The target was a DUF3791 domain-containing protein from Bacteroidaceae, or possibly one domain of it. Its binding site was mostly helical, with hydrophobic residues such as Ile5, Ile12, Ile31 and Leu40 among polar ones such as Arg6 and Ser13, and a loop carrying Met1 and Asp2 at one edge.

Target sequence: MDKQIRDIAYFISFCIEQYMNEKGIDENQVISIFSEHNILDYLNEHYEVLHTQSRQWLIAEIDEIINKSKKQ

The binder was a 126-residue nanobody, numbered here sequentially along the chain.

Starting nanobody: EVQLLESGGGLVQAGDSLRLSCAASGRTSGVLAMGWFRQAPGKEREFVAAIIVMINLTYYADSVKGRFTISRDNAKNTVYLQMNSLKPEDTAIYYCAASNSYNWYYLDDEDGYDYWGQGTQVTVSS

Structure prediction before any mutation:
């Protein structure tokens, strides 16, 4: 498996895990939320910028995307 | 539980193409990734290709890069393996596998998958 692809997969897994811990919800709930709001695609598409950001910043960014999607 | 059914195997000549299908049924809403493995006679089962179901992220073994393409039909919970420029070395039983885990770092390892199909035979004669 290509190192870049493995790194992206690891980053996405990290975001899922950190969001679980921050919100106190299980992995199925997080995956459902991320799927509904296209968060997985966002994390994959913007990996190069996002993986350098802090945990706290990433959680806030994810919450912002989710809030914008709900207003549609 | 998830059930996987492979189809499309057969006997072909070197240089031919073949497309395998893997249909998932049951509680498929929890399937996050799918992959193909193969086992040649007398050898250990080896990784071929994988796809993360919800994003455009695909993985290939070095031995098949440029010849095989994994793809997915979102509407049918079906994954395909398009095999071009087949070689006798590609002769094996091909297994479909599915994962309900978000630990996608392990998708080239059998341990990354929770469900397995029965396999379909591909035989490539010289």
């Amino acid at each position: 498996m290509d190192k870049q692809i493995r790194d992206i997969a690891y980053f996405i897994s990290f975001c899922i895990e950190q969001y679980m811990n921050e919100k106190g919800i299980d992995e199925n709930q997080v995956i459902s939320i991320f799927s509904e709001h296209n968060i997985l695609d966002y994390l994959n598409e913007h990996y190069e910028v996002l993986h350098t950001q802090s945990r706290q910043w990433l959680i806030a960014e994810i919450d912002e995307i989710i809030n914008k999607s709900k207003k549609q | 539980e998830v059930q996987l059914l492979e189809s499309g195997g057969g006997l072909v000549q070197a240089g031919d193409s073949l497309r395998l299908s893997c249909a998932a049924s049951g509680r498929t809403s929890g399937v996050l990734a799918m992959g193909w493995f193969r086992q040649a006679p007398g050898k250990e089962r080896e990784f071929v290709a994988a796809i993360i179901v919800m994003i455009n992220l695909t993985y290939y073994a070095d031995s098949v890069k440029g010849r095989f393409t994994i793809s997915r039909d979102n509407a049918k919970n079906t994954v395909y393996l398009q095999m071009n420029s087949l070689k006798p070395e590609d002769t094996a039983i091909y297994y479909c596998a599915a994962s309900n885990s978000y630990n996608w770092y392990y998708l080239d390892d059998e341990d990354g998958y929770d469900y397995w199909g029965q396999g379909t035979q591909v035989t490539v004669s010289s």

All structures and binding effects described here were predicted by computer, and none was measured. Each candidate carried one mutation and was compared with its parent, the best design up to that point.

The first candidate changed tryptophan 104 to tyrosine in CDR3, where the tryptophan rested on the target's Ile12. The mutation was predicted to be harmless, and the parent stayed. Tyrosine added contact with Ala9 and a backbone hydrogen bond to Ser13, but the binder's Tyr105 lost its backbone bond to Arg6. Such gains and losses may have cancelled out.

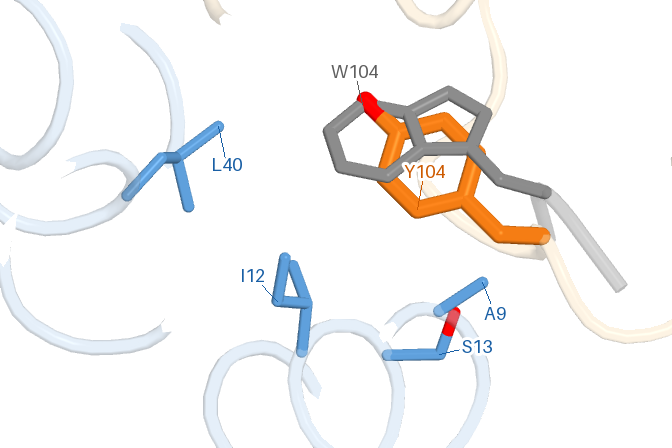
Tryptophan 104 to tyrosine near the target's Ala9, Ile12, Ser13 and Leu40, with the old side chain gray, the new one orange and target residues blue. Only one of the repeated predictions is pictured each time, with dashes for its possible hydrogen bonds; the description keeps to bonds found in a majority of the models.

Next came aspartate 109 to glutamate, at a CDR3 position with no lasting target contact. The modelled interface was about as good as before, so the parent remained. The longer acid found no partner either, although the binder's Trp104 picked up a backbone hydrogen bond to Ser13.

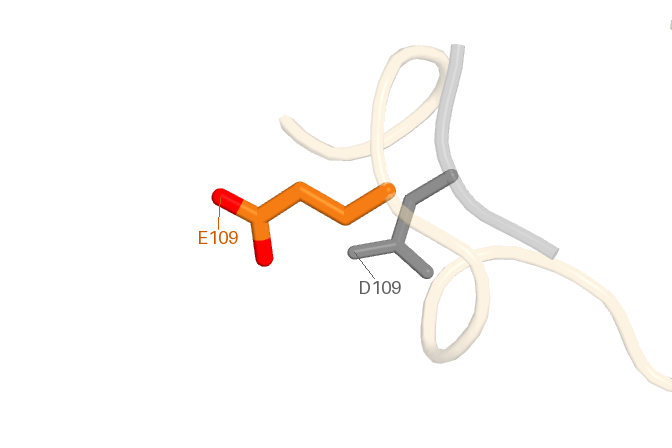
Aspartate 109 to glutamate, with no target residue close enough to draw.

In CDR2, asparagine 56 to glutamine altered another residue that stood clear of the target. Predicted binding held level, and the mutation was dropped. The longer amide also made no steady contact.

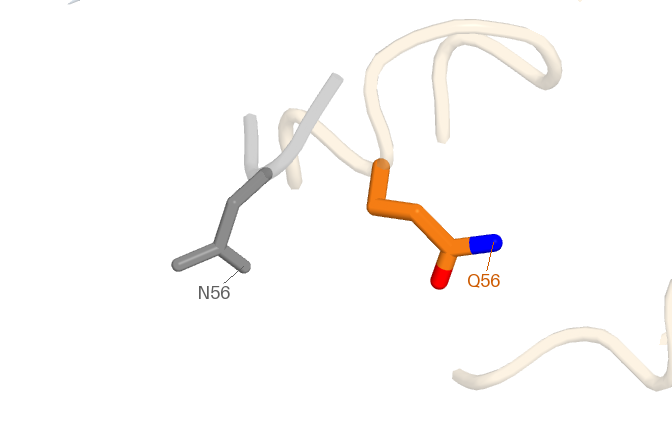
Asparagine 56 to glutamine, with no target residue in range.

Asparagine 103 to leucine replaced a CDR3 residue that only grazed the target's Ser13. This candidate was predicted to bind better and became the parent. Leucine hardly reached Ser13 either, but the binder's Tyr105 now settled against it, suggesting an indirect effect on the loop's shape.

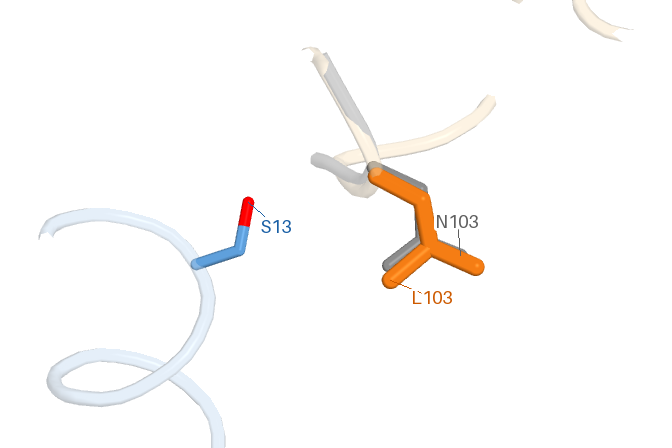
Asparagine 103 to leucine beside the target's Ser13.

The same position, still just brushing Ser13, then went from leucine 103 to proline. The predicted loss was large, and leucine stayed. No reliable binding arrangement emerged. Unlike asparagine or leucine, proline locks its backbone in a ring, which may have distorted the loop between the binder's contact residues Tyr102 and Trp104.

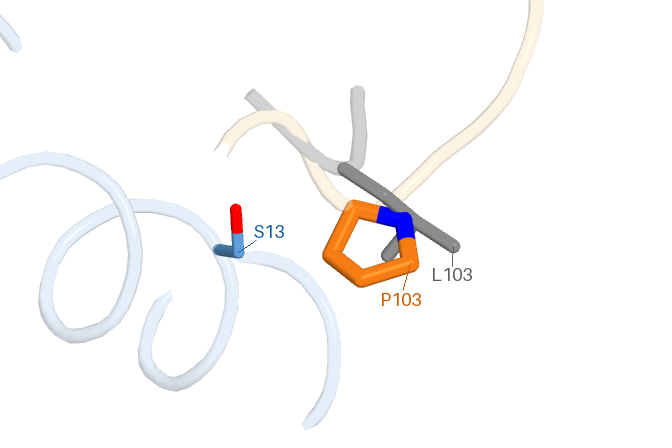
Leucine 103 to proline beside the target's Ser13.

Tyrosine 59 to arginine changed a CDR2 residue lying against the target's Met1 and Ile5. It was predicted to be very harmful and was discarded. The complex could not be modelled with confidence. A long, positively charged side chain plausibly suited neither those hydrophobic partners nor the target's nearby Arg6.

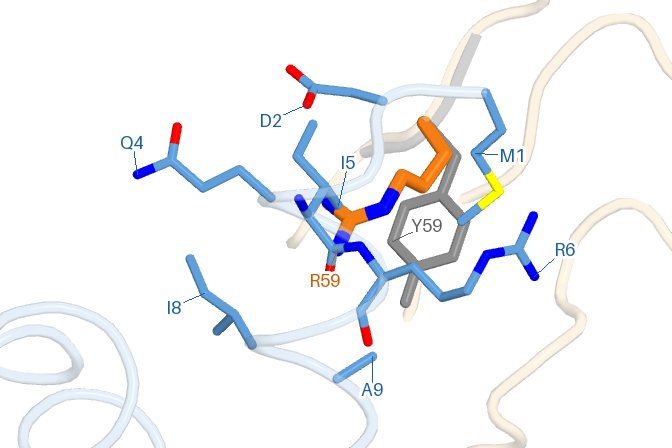
Tyrosine 59 to arginine, overlaid on the parent's pose, among the target's Met1, Asp2, Ile5 and Arg6.

Nearby, leucine 57 to glycine removed a side chain that also leaned on the target's Ile5. The modelled interface deteriorated sharply, so leucine was retained. The nanobody's placement became uncertain, probably because glycine left Ile5 less covered and made CDR2 more flexible.

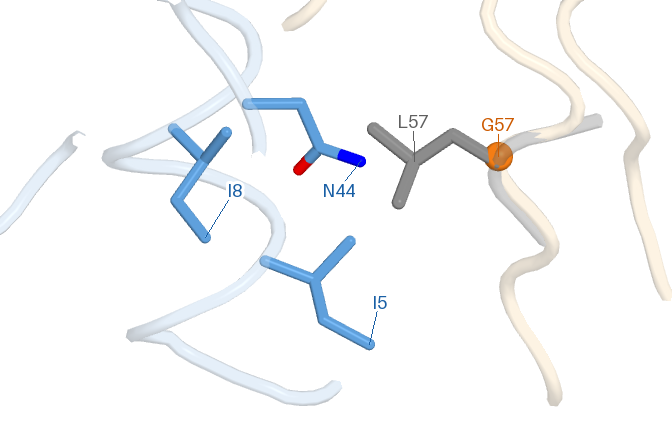
Leucine 57 to glycine, overlaid on the parent's pose, near the target's Ile5, Ile8 and Asn44.

Methionine 54 to phenylalanine tested a CDR2 residue that, in this parent, touched the target's Ile31, Ser35 and Leu40. The change was predicted to be neutral and was not adopted. The ring kept Ile31 and Leu40 while losing Ser35, so hydrophobic cover seemed to matter more than exact shape.

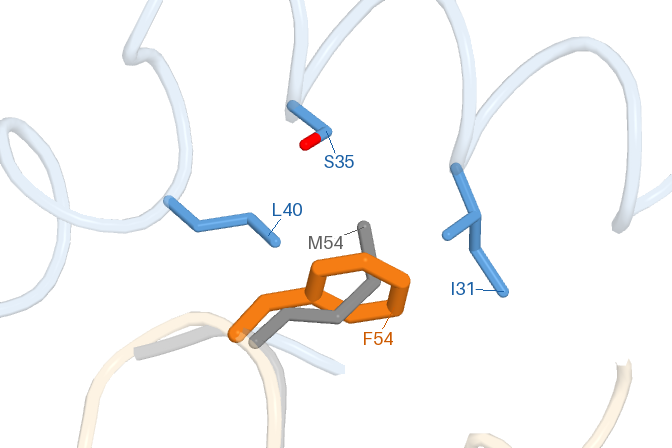
Methionine 54 to phenylalanine with the target's Ile31, Ser35 and Leu40.

Another candidate changed tyrosine 59 to threonine, again at the contact with the target's Met1 and Ile5. It brought a large predicted gain and became the parent. Threonine kept both partners and hydrogen-bonded to the backbone of Asp2. Elsewhere, the binder's Phe47 reached Met1, and its Tyr102 gained packing and a hydrogen bond with Glu17. A short, uncharged side chain offering both a methyl and a hydroxyl apparently fitted this edge better than tyrosine or arginine.

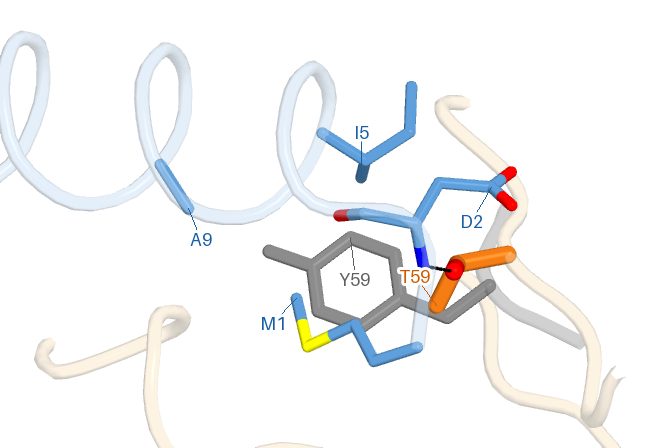
Tyrosine 59 to threonine near the target's Met1, Asp2, Ile5 and Ala9.

In CDR1, leucine 32 to isoleucine reshaped a side chain resting on the target's Ile31. The candidate was predicted to bind far worse and was set aside. Its own contact survived, and the binder's Leu57 gained Ile8, but Met54 lost Ile31, Phe47 lost Met1, and Thr59 lost its bond to Asp2. Isoleucine branches closer to the backbone, which may have nudged the whole nanobody out of position.

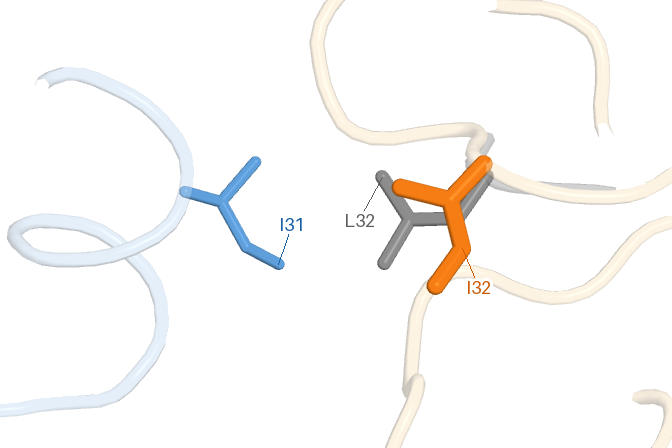
Leucine 32 to isoleucine against the target's Ile31.

Tyrosine 105 to phenylalanine took the hydroxyl off a CDR3 residue that lay along the target's Ala9, Tyr10 and Ser13 and made a backbone hydrogen bond to Arg6. This was predicted to be harmless, and the parent was unchanged. Every one of those contacts persisted, suggesting that the hydroxyl contributed little.

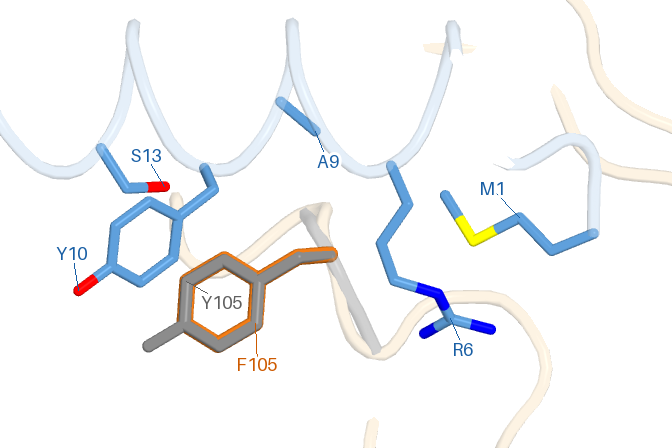
Tyrosine 105 to phenylalanine near the target's Arg6, Ala9, Tyr10 and Ser13.

Its neighbour had no steady target contact when it was changed from tyrosine 106 to leucine. The modelled interface improved, and the mutation was carried forward. Leucine also stayed off the target, and the binder's Phe47 lost Met1, so the contacts did not explain the gain.

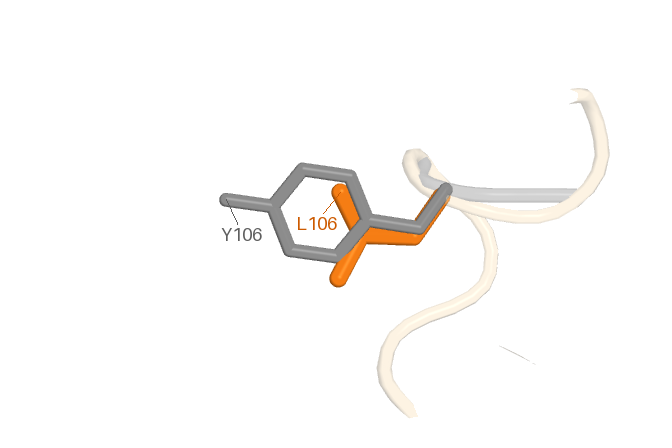
Tyrosine 106 to leucine, with no target residue close enough to draw.

Tryptophan 104 to tyrosine then returned in a parent carrying Leu103, Thr59 and Leu106, with the tryptophan still on the target's Ile12. Here it was predicted to be helpful and was kept. Tyrosine touched Ala9, Ile12 and now Leu40, and formed a backbone hydrogen bond to Ser13. The binder's Leu107 and Asp108 made new contacts with Met1, while Tyr102 traded Glu17 for Met20 and Met54 lost Ile31. Unlike before, Tyr105 kept its bond to Arg6. The intervening mutations may have let the smaller ring settle in without that cost.

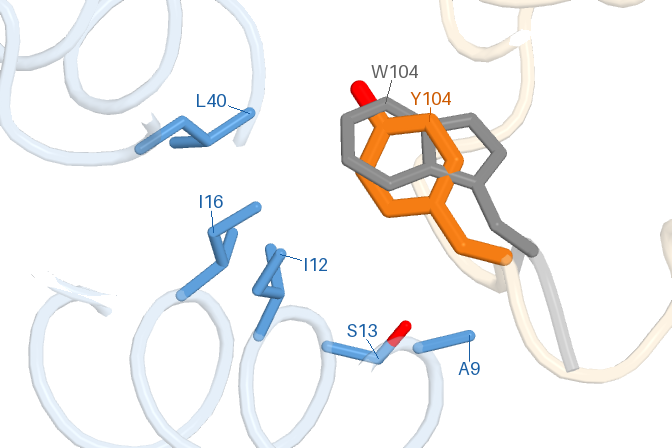
Tryptophan 104 to tyrosine among the target's Ala9, Ile12, Ser13, Ile16 and Leu40.

Aspartate 114 to asparagine removed a charge from a CDR3 position with no persistent target contact. Predicted binding barely moved, and the parent stood. Asparagine found no partner either, so the charge seemed unimportant to the interface.

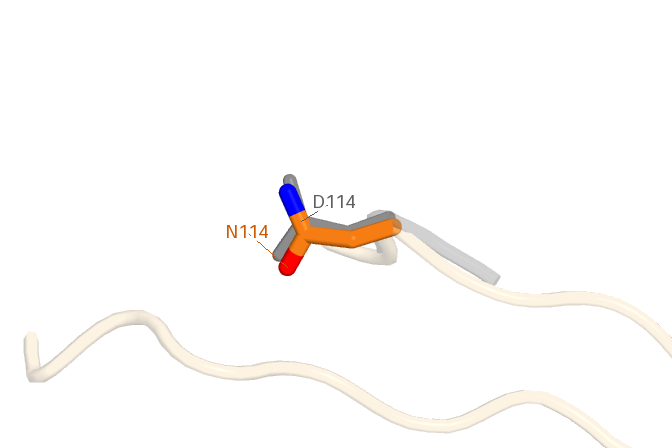
Aspartate 114 to asparagine, with no target residue in range.

Tyrosine 105 to proline replaced the residue that touched the target's Tyr10 and Ser13 and bonded through its backbone to Arg6. A large predicted loss ruled it out. Proline lay against Ala9, Tyr10 and Ser13, but the Arg6 bond vanished. The binder's Tyr102 also lost its packing on Ser13, Met20 and Glu27, and new hydrogen bonds to Glu27 did not compensate. With no backbone NH or aromatic ring, proline probably rearranged a loop that phenylalanine had preserved.

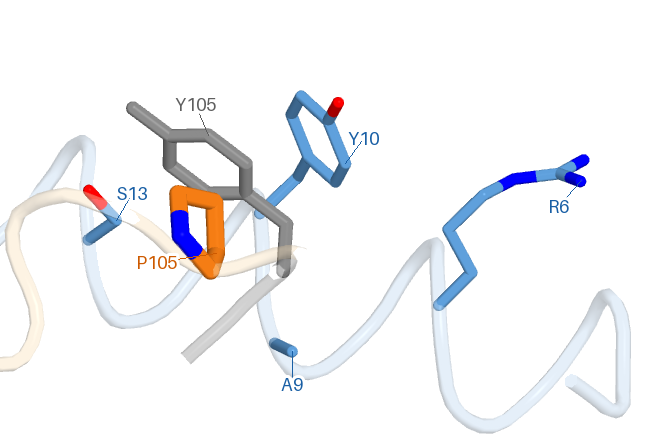
Tyrosine 105 to proline near the target's Arg6, Ala9, Tyr10 and Ser13.

Threonine 58 to alanine trimmed a CDR2 residue that only skimmed the target's Ile5. It was predicted to be harmless but was not taken up. Alanine's contact was equally faint, consistent with the flanking Leu57 and Thr59 covering Ile5.

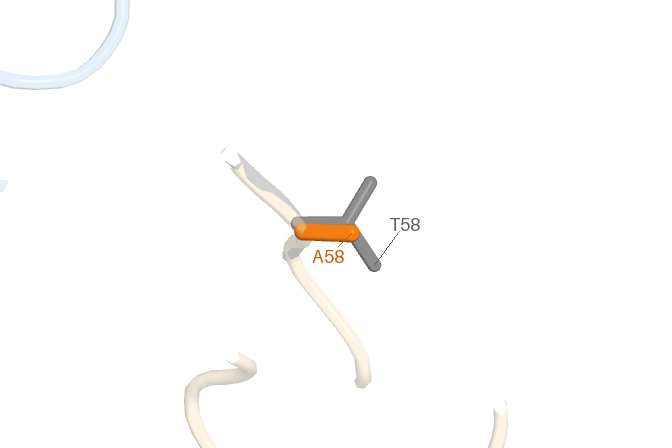
Threonine 58 to alanine, with no target residue close enough to draw.

Asparagine 100 to serine shortened a CDR3 residue on the fringe of the target's Glu27. There was no predicted gain or loss to speak of, and the parent stayed. Serine remained just as peripheral, so little seemed to depend on this contact.

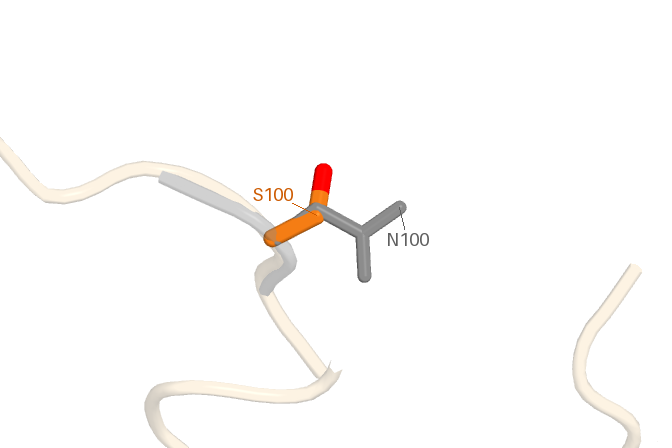
Asparagine 100 to serine, with no target residue in range.

The best design overall combined tyrosine 59 to threonine, asparagine 103 to leucine, tryptophan 104 to tyrosine and tyrosine 106 to leucine. It was predicted to bind far better than the starting nanobody, with a confidently modelled interface that also included a salt bridge from the framework's Lys65 to the target's Asp2.

Final nanobody: EVQLLESGGGLVQAGDSLRLSCAASGRTSGVLAMGWFRQAPGKEREFVAAIIVMINLTTYADSVKGRFTISRDNAKNTVYLQMNSLKPEDTAIYYCAASNSYLYYLLDDEDGYDYWGQGTQVTVSS

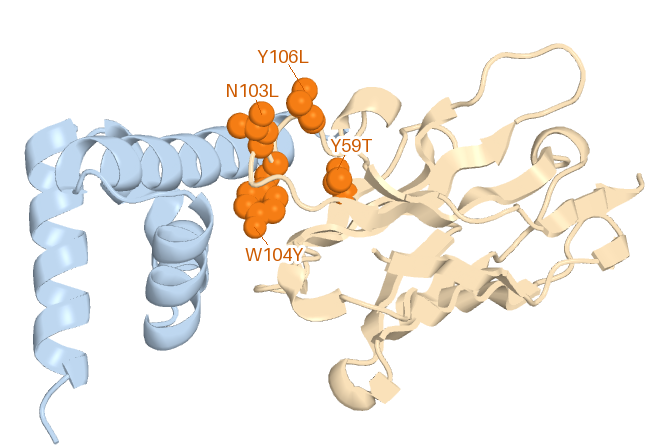
The final complex, with the target pale blue, the binder pale orange and side chains that differ from the start shown as orange spheres.

For this target, the predictions favored hydrophobic cover from CDR1 and CDR2: leucine at 32 against Ile31, methionine or phenylalanine at 54 against Leu40, and leucine at 57 against Ile5. At 59 they preferred a small threonine, which could touch Met1 and Ile5 while bonding to the backbone of Asp2.

In CDR3, they favored aromatic rings along the helix bearing the target's Ser13, with tyrosine at 104 once the other mutations were present, and tyrosine or phenylalanine at 105. Leucines at 103 and 106 were predicted to help despite little direct contact. The binder's Ile55 on Leu40, Asp41 and Asn44, its Tyr102 on Ser13 and Ile16, and its Asp108 paired with Arg6 also carried the interface, though none was varied.

Mild changes at binder positions 56, 58, 100, 109 and 114 made little predicted difference. The substitutions that the predictions argued against were proline at 103 or 105, glycine at 57, arginine at 59 and even the seemingly conservative isoleucine at 32.